A tryptophan on a helix of 4-oxalocrotonate tautomerase, from Pseudomonadota, lay at the centre of this site, with a second tryptophan beside it and charged side chains around the pair. The starting design was an 89-residue helical minibinder. All structures were computed, and the effect of each swap was inferred from those predictions rather than measured.

Target: MPMIELSFSAGALPEPNLKALLHRATKVLMWWEKIPDTEAARHVAWTFAQEFPEGRLNIGGMGPGKPRYRYTVSTIEGLMDDRAKQGVMRDLVRITLEAEGVPHDHENAARVWCLFNDVPRSNWGIGGVPFAPSGYLSCLSEIQTGADKPVR

Starting design: MKKKPLSKEEFFKKFLKELEQKDPETKVFANRLEGWSEDDIRLILSLIKDKNGRSLLDLSYEKYLELGPGASPIKVIAQVHNEIVEELN

Structure prediction before any mutation:
């Protein structure tokens, strides 16, 4: 159950490129969390994008530099191990630099940051109650056991 | 009796058919892609890359050609994905 927040420099991405990036980022997270693309899964996989104009993002206390991208990924604690998180980090850098249209070198990659929040189930409220795992965890259990039972 | 290797597109289409079959040996891998559209499956297999920038799809097709036309696309893709995961640090 991923929540992805992208904060980035205004004007860094043309609108079509941003739309494609958000779709690709969503699929990257669904892949590494091993989430089927069911209606229930789509309802709990959120991706936000927020642009920061000149004067609202500084670099080292200074004015605007080259574009910066910060992903903050919140997920239910235990759903992604360290290797899955590393896969997300590498994939998000790659698709972000592709969306900007720049080479994937060390200087450009360093402009894309990814932070993870592992949120205990009891700390994730949905509709005013803590996350109820009956549908979501049941779906994940079926993937691990190979059972074919959709969440819906 | 020799089978000709699938083309890359035929390899991918056979993988899609295998996802639907839910064979016990591959069912866990197949279930993670339940409900994914063909376009999104192709997208994700192209987005996942090794340290050299080679996609999961391309690496898997290359491996299929090495193993021969009897090799199962879903098993090859799952194996190559595991190899990519093992490269992560």

The central tryptophan, target W31, was surrounded by binder F29, R32 and L33 from helix 2, I44 from helix 3, H81 from helix 5, and the loop residues W36 and I48. The binder's C-terminal end lay against target W32 and the helix carrying target R83 and R90. Each mutant was made from, and compared with, the best sequence so far, called the working design.

## Mutant 1: V85D/E86Q

In binder helix 5, V85 rested against target W32 and R83, while E86 formed a salt bridge with that arginine. Predicted binding was reduced by V85D/E86Q. The binder shifted, D85 only grazed target R83, and Q86 found no lasting partner. A carboxylate probably suited the tryptophan's surface poorly, though the lost salt bridge may also have mattered.

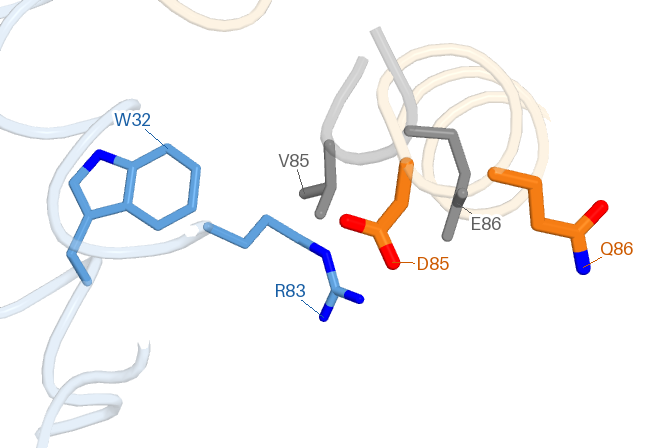
V85D/E86Q is shown beside target W32 and R83, with old side chains gray, new ones orange and target residues blue. Only one of the repeated predictions is pictured each time, with dashes for its possible hydrogen bonds; only those that persist from model to model count as bonds in the text.

## Mutant 2: R32M/D40G

Binder R32 hydrogen-bonded to the backbone of target W31 and lay against target K34. In helix 3, binder D40 made a hydrogen bond to target H23 and a salt bridge with target K27. Swapping both greatly reduced predicted binding, and the binder could not be placed reliably. Neither methionine nor glycine can supply those polar bonds, a likely cause.

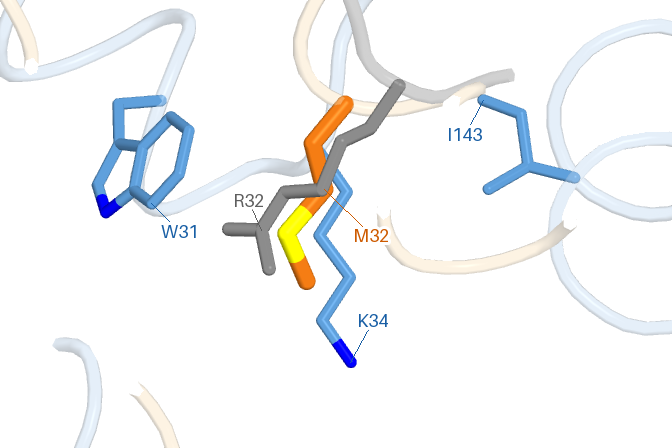
R32M is overlaid on the working design's pose near target W31, K34 and I143.

## Mutant 3: R32W/W36I

This pair replaced binder R32, with its bond to the target backbone, and W36, which spread across target K27, M30, W31, P36 and D37 and hydrogen-bonded to the backbone of target I35. The result was a large reduction in predicted binding, with no dependable arrangement of the chains. Isoleucine lacks the indole's breadth and hydrogen-bond donor, and tryptophan may have been too rigid to stand in for arginine.

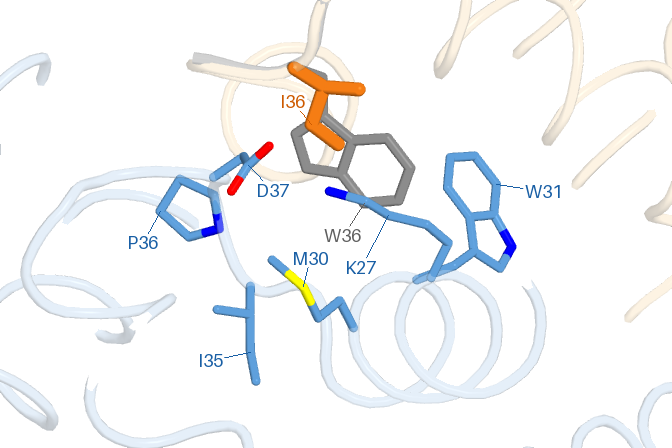
W36I is overlaid on the working design's pose among target K27, M30, W31, I35, P36 and D37.

## Mutant 4: W36R/H81Y

Here the broad loop contact of binder W36 was changed along with H81, which touched and hydrogen-bonded to target W31. Predicted binding was sharply reduced, and the binder's position became uncertain. Arginine may have covered the nonpolar patch poorly, or the longer tyrosine may have failed to reproduce the histidine's bond.

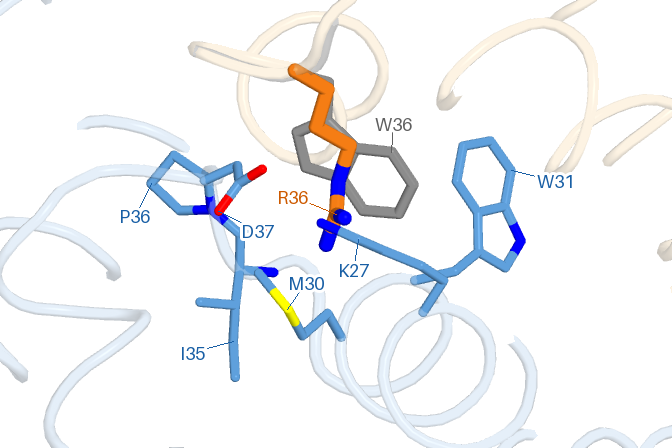
W36R is superimposed on the working design's pose, with target K27, M30, W31, I35, P36 and D37.

## Mutant 5: K27E/L88F

Binder K27, in helix 2, had no stable target contact, whereas L88, in the C-terminal tail, sat against target W32, Q86, G87 and R90. K27E/L88F improved predicted binding and became the working design.

F88 kept the leucine's partners and added target R83, while E27 stayed out of the interface. Among other adjustments, binder H81 gained contact with target W32 and binder I48 lost it. The larger ring probably covered this patch more fully, although a charge effect from K27E could not be excluded.

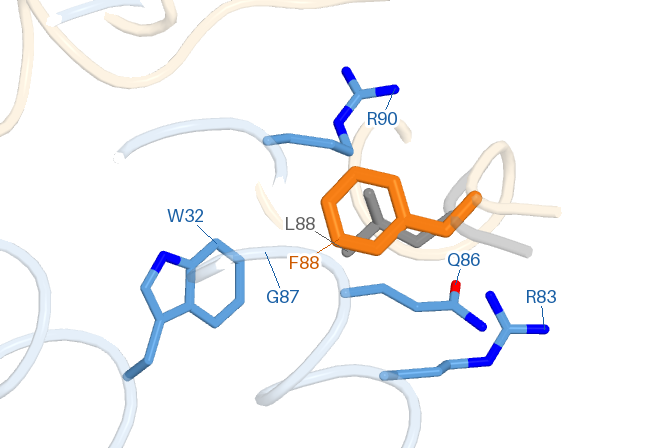
L88F is shown with target W32, R83, Q86, G87 and R90.

## Mutant 6: E34K/L43Y

Binder loop residue E34 shared a backbone-to-backbone hydrogen bond with target D37, and L43 in helix 3 leaned on target R24. With both swaps, predicted binding was improved, and they were carried forward.

Y43 retained target R24, reached target I95 and hydrogen-bonded to target E98. Binder K34 kept the backbone bond, while binder N31 and L45 picked up target Q144 and W31, respectively. Tyrosine plausibly suited this mixed surface by offering both a ring and a hydroxyl, and lysine may have eased repulsion from nearby target acids.

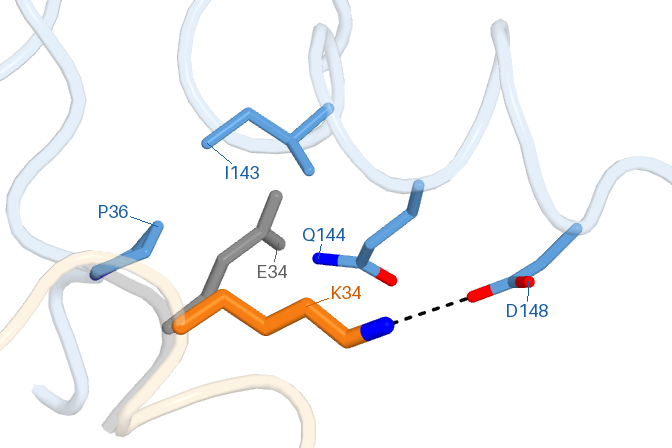
E34K is shown near target P36, I143, Q144 and D148, with the previous binder laid onto the new pose.

## Mutant 7: Y43D/I48L

Binder Y43 spanned target R24, I95 and E98, and binder I48 touched both target tryptophans. These swaps reduced predicted binding. L48 kept both tryptophan contacts, but D43 traded the tyrosine's interactions for a salt bridge with target R24. That bridge apparently did not make up for the lost ring and hydroxyl, though leucine's different shape may have contributed.

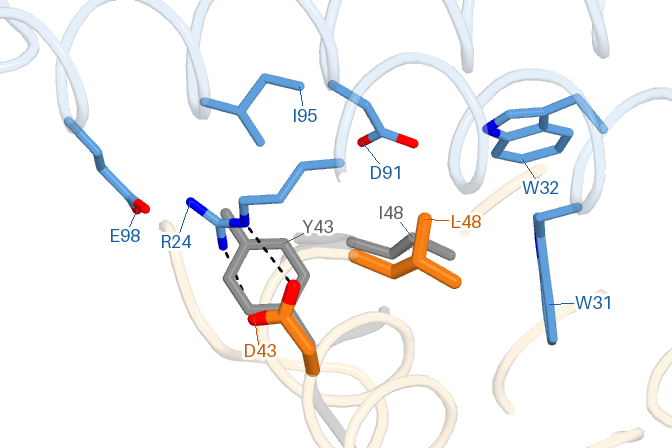
Y43D/I48L is shown with target R24, W31, W32, D91, I95 and E98.

## Mutant 8: K22H/N31F

Binder K22 sat in a loop without a persistent partner, and N31 in helix 2 touched target Q144. Predicted binding was greatly reduced, leaving no trustworthy model of the complex. Phenylalanine may have crowded a polar edge, but the sparse original contacts did not explain so large a loss.

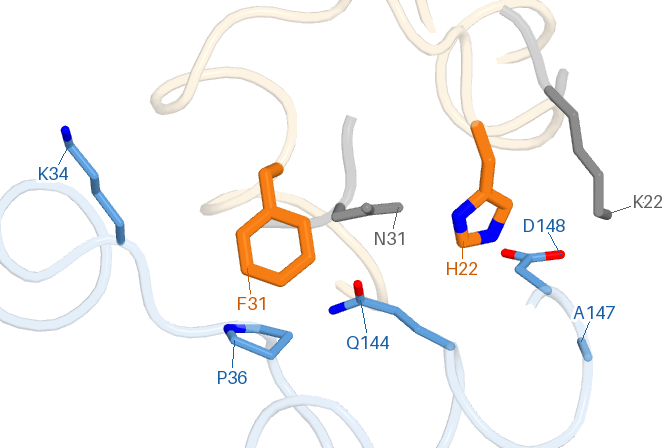
K22H/N31F is overlaid on the working design's pose near target K34, P36, Q144, A147 and D148.

## Mutant 9: V85D/E86W

Binder V85 still lay against target W32 and R83, while E86 now only brushed that arginine. A reduction in predicted binding followed. W86 contacted target W32, R83 and R90, and new backbone hydrogen bonds formed, but D85 hardly reached the target and binder F88 lost target W32. The new contacts seemed to replace better-fitting ones.

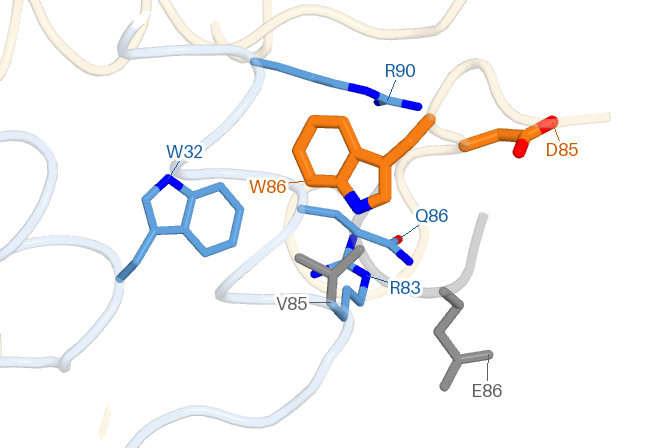
V85D/E86W is shown with target W32, R83, Q86 and R90, with the working design laid onto the mutant's pose.

## Mutant 10: F88E/N89D

In the binder's tail, F88 covered target W32, R83, Q86, G87 and R90, and N89 skimmed target Q86. Making both acidic reduced predicted binding. E88 formed a salt bridge with target R90 but gave up the ring's other partners, and D89 remained marginal. Broad coverage was probably worth more here than a charge pair.

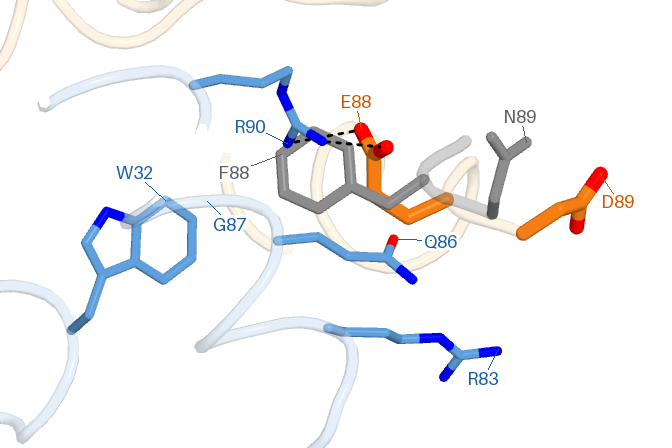
F88E/N89D is shown against target W32, R83, Q86, G87 and R90.

## Mutant 11: V85A/F88Q

Both swaps changed binder residues that rested on target W32 and R83. Predicted binding was reduced. A85 kept those partners, whereas Q88 held only target R90, to which it hydrogen-bonded. As in mutant 10, the missing ring was the likelier cause, although alanine also offered less surface than valine.

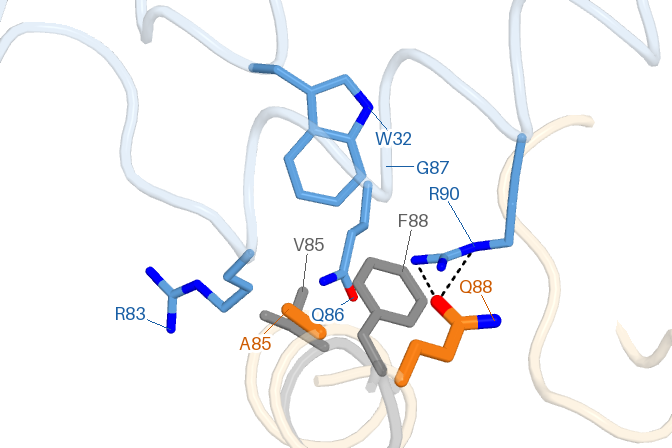
V85A/F88Q is shown beside target W32, R83, Q86, G87 and R90.

## Mutant 12: Y43W/L47F

On successive turns of binder helix 3, Y43 met target R24, I95 and E98, and L47 met target D91, R94 and I95. Enlarging both left predicted binding much reduced. The binder moved, and neither new ring kept a consistent contact, suggesting that this face had no room for their combined bulk.

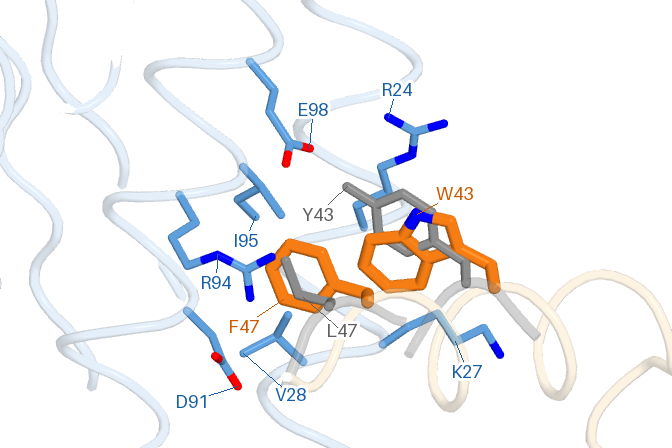
Y43W/L47F is shown with target R24, K27, V28, D91, R94, I95 and E98.

## Mutant 13: R32K/V85Q

Binder R32 bonded to the backbone of target W31 despite the like charge of target K34 nearby, and binder V85 contacted target W32 and R83. Predicted binding was strongly reduced, and no clear binding mode emerged. Lysine preserved the charge, so arginine's hydrogen-bonding geometry may have mattered, but the polar glutamine could equally have been responsible.

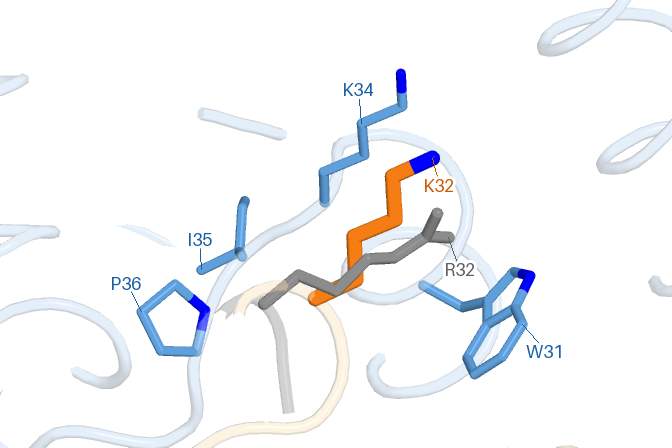
R32K is overlaid on the working design's pose beside target W31, K34, I35 and P36.

## Mutant 14: K22Y/W36R

Of these binder loop residues, K22 had no regular partner, while W36 lay across the end of the helix bearing target W31 and the loop after it. The pair greatly reduced predicted binding and left the binder's placement unresolved. Loss of the indole, shared with mutants 3 and 4, was the simplest explanation, though mutant 8 had also changed K22 and fared as badly.

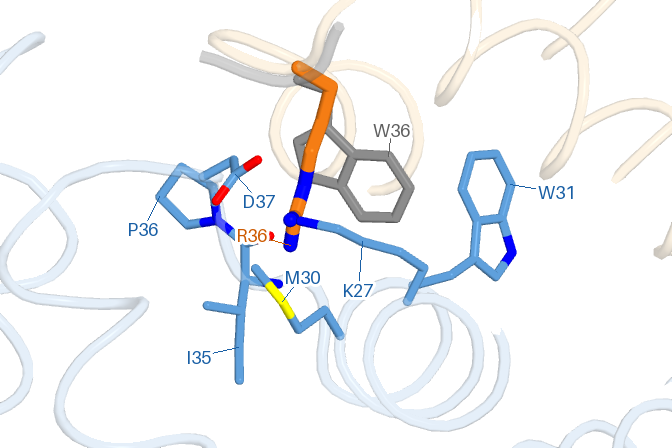
W36R is laid onto the working design's pose among target K27, M30, W31, I35, P36 and D37.

## Mutant 15: G35N/E86D

Binder loop residue G35 made only glancing contact with target D37, as did binder E86 with target R83. For this mutant, predicted binding was reduced. N35 settled against target D37 and D86 formed a salt bridge with target R83, while binder N31 lost target Q144. The contacts gave no clear explanation, but the loop may have needed glycine's backbone freedom.

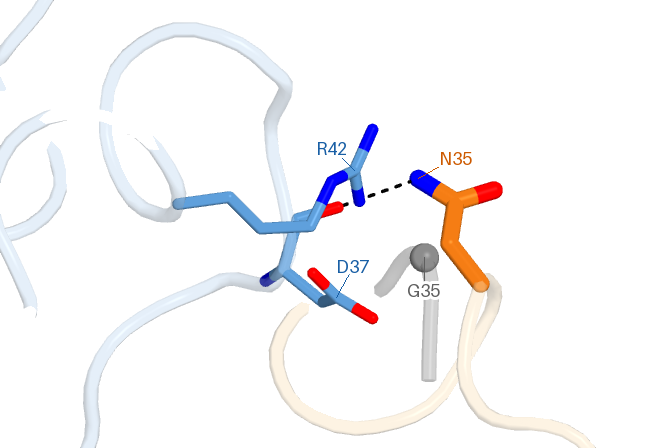
G35N is shown near target D37 and R42.

## Mutant 16: N31T/Y43Q

Binder N31 touched target Q144, and binder Y43 engaged target R24, I95 and E98. Replacing them brought a large reduction in predicted binding, with no reliable complex to inspect. Glutamine can hydrogen-bond but probably could not match the ring's packing, and the branched threonine may have disturbed helix 2.

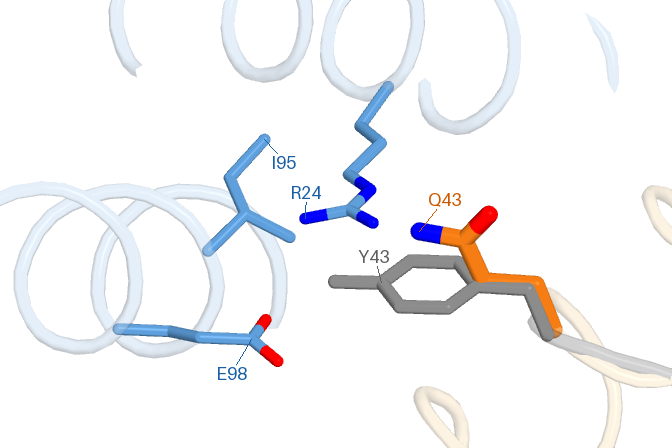
Y43Q is superimposed on the working design's pose beside target R24, I95 and E98.

## Mutant 17: F29Y/N89P

Binder F29 and N89 only grazed target W31 and Q86, respectively. Predicted binding was severely reduced, and the chains had no convincing arrangement. Such light contacts did not account for this. The added hydroxyl might have upset the binder's own packing, or proline might have distorted the tail beside F88.

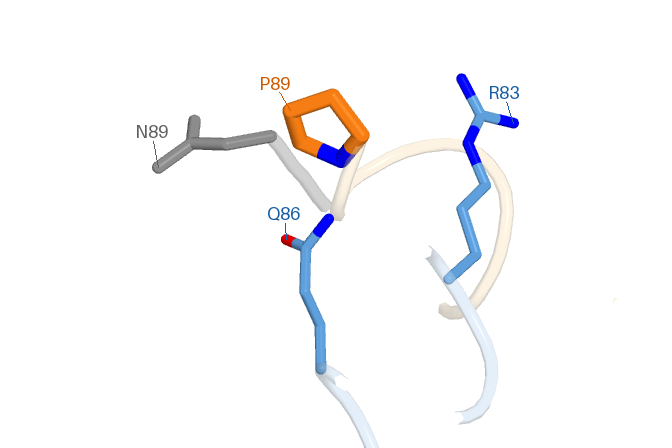
N89P is overlaid on the working design's pose near target R83 and Q86.

## Mutant 18: K34D/Y43L

Binder K34, bonded through its backbone to target D37, became acidic, and Y43, which reached target R24, I95 and E98, reverted to leucine. Together the swaps reduced predicted binding. D34 kept the backbone bond, but L43 touched only target R24, and the contacts gained by binder N31 and L45 disappeared. This roughly reversed mutant 6, again without separating the tyrosine's contribution from that of charge.

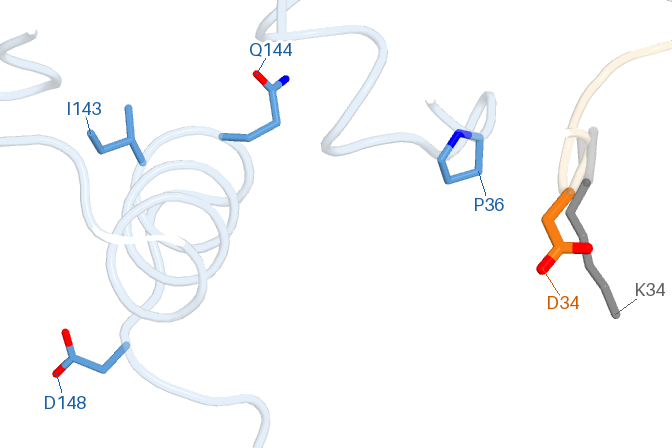
K34D is shown near target P36, I143, Q144 and D148.

## What the predictions favored

The best design was mutant 6, carrying K27E/E34K/L43Y/L88F. Its interface was modelled with confidence, and its predicted binding was greatly improved over the start.

Final design: MKKKPLSKEEFFKKFLKELEQKDPETEVFANRLKGWSEDDIRYILSLIKDKNGRSLLDLSYEKYLELGPGASPIKVIAQVHNEIVEEFN

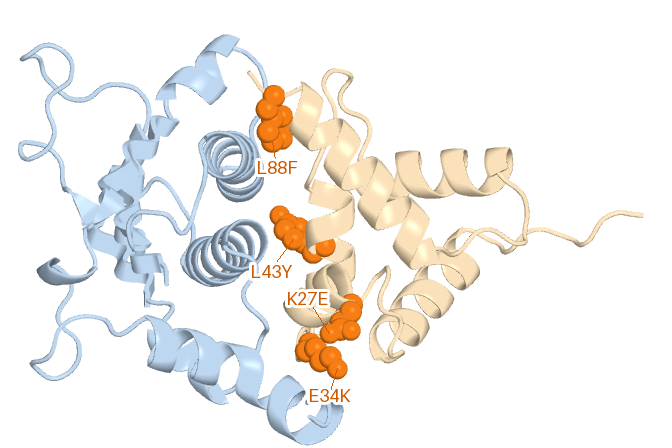
The whole final complex is shown with the target pale blue, the binder pale orange and side chains that differ from the start as orange spheres.

Every mutant carried two swaps, so preferences at single positions remained inferences. The predictions favored a largely nonpolar enclosure for target W31 and W32, built from binder L33, W36, I44, L45, I48, H81, V85 and F88. Hydrogen bonds from binder R32, D40, H81 and the backbone of position 34 appeared to position it. Every mutant that replaced binder R32 or W36 suffered a large predicted loss.

Around that core, the favored binder side chains were a tyrosine at 43 to reach target I95 and E98, a leucine at 47, a compact nonpolar residue such as valine at 85, and an aromatic ring at 88. Lysine at 34 accompanied better predictions than either acid, and binder F29, N31 and G35 seemed best retained despite their light contacts.

The predictions disfavored acids or glutamine at binder positions 43, 85 and 88, and extra bulk at 43 and 47 together. Mutants that made new salt bridges to target R24, R83 or R90 all had reduced predicted binding, so these arginines seemed better treated as surfaces to pack against than as charges to pair.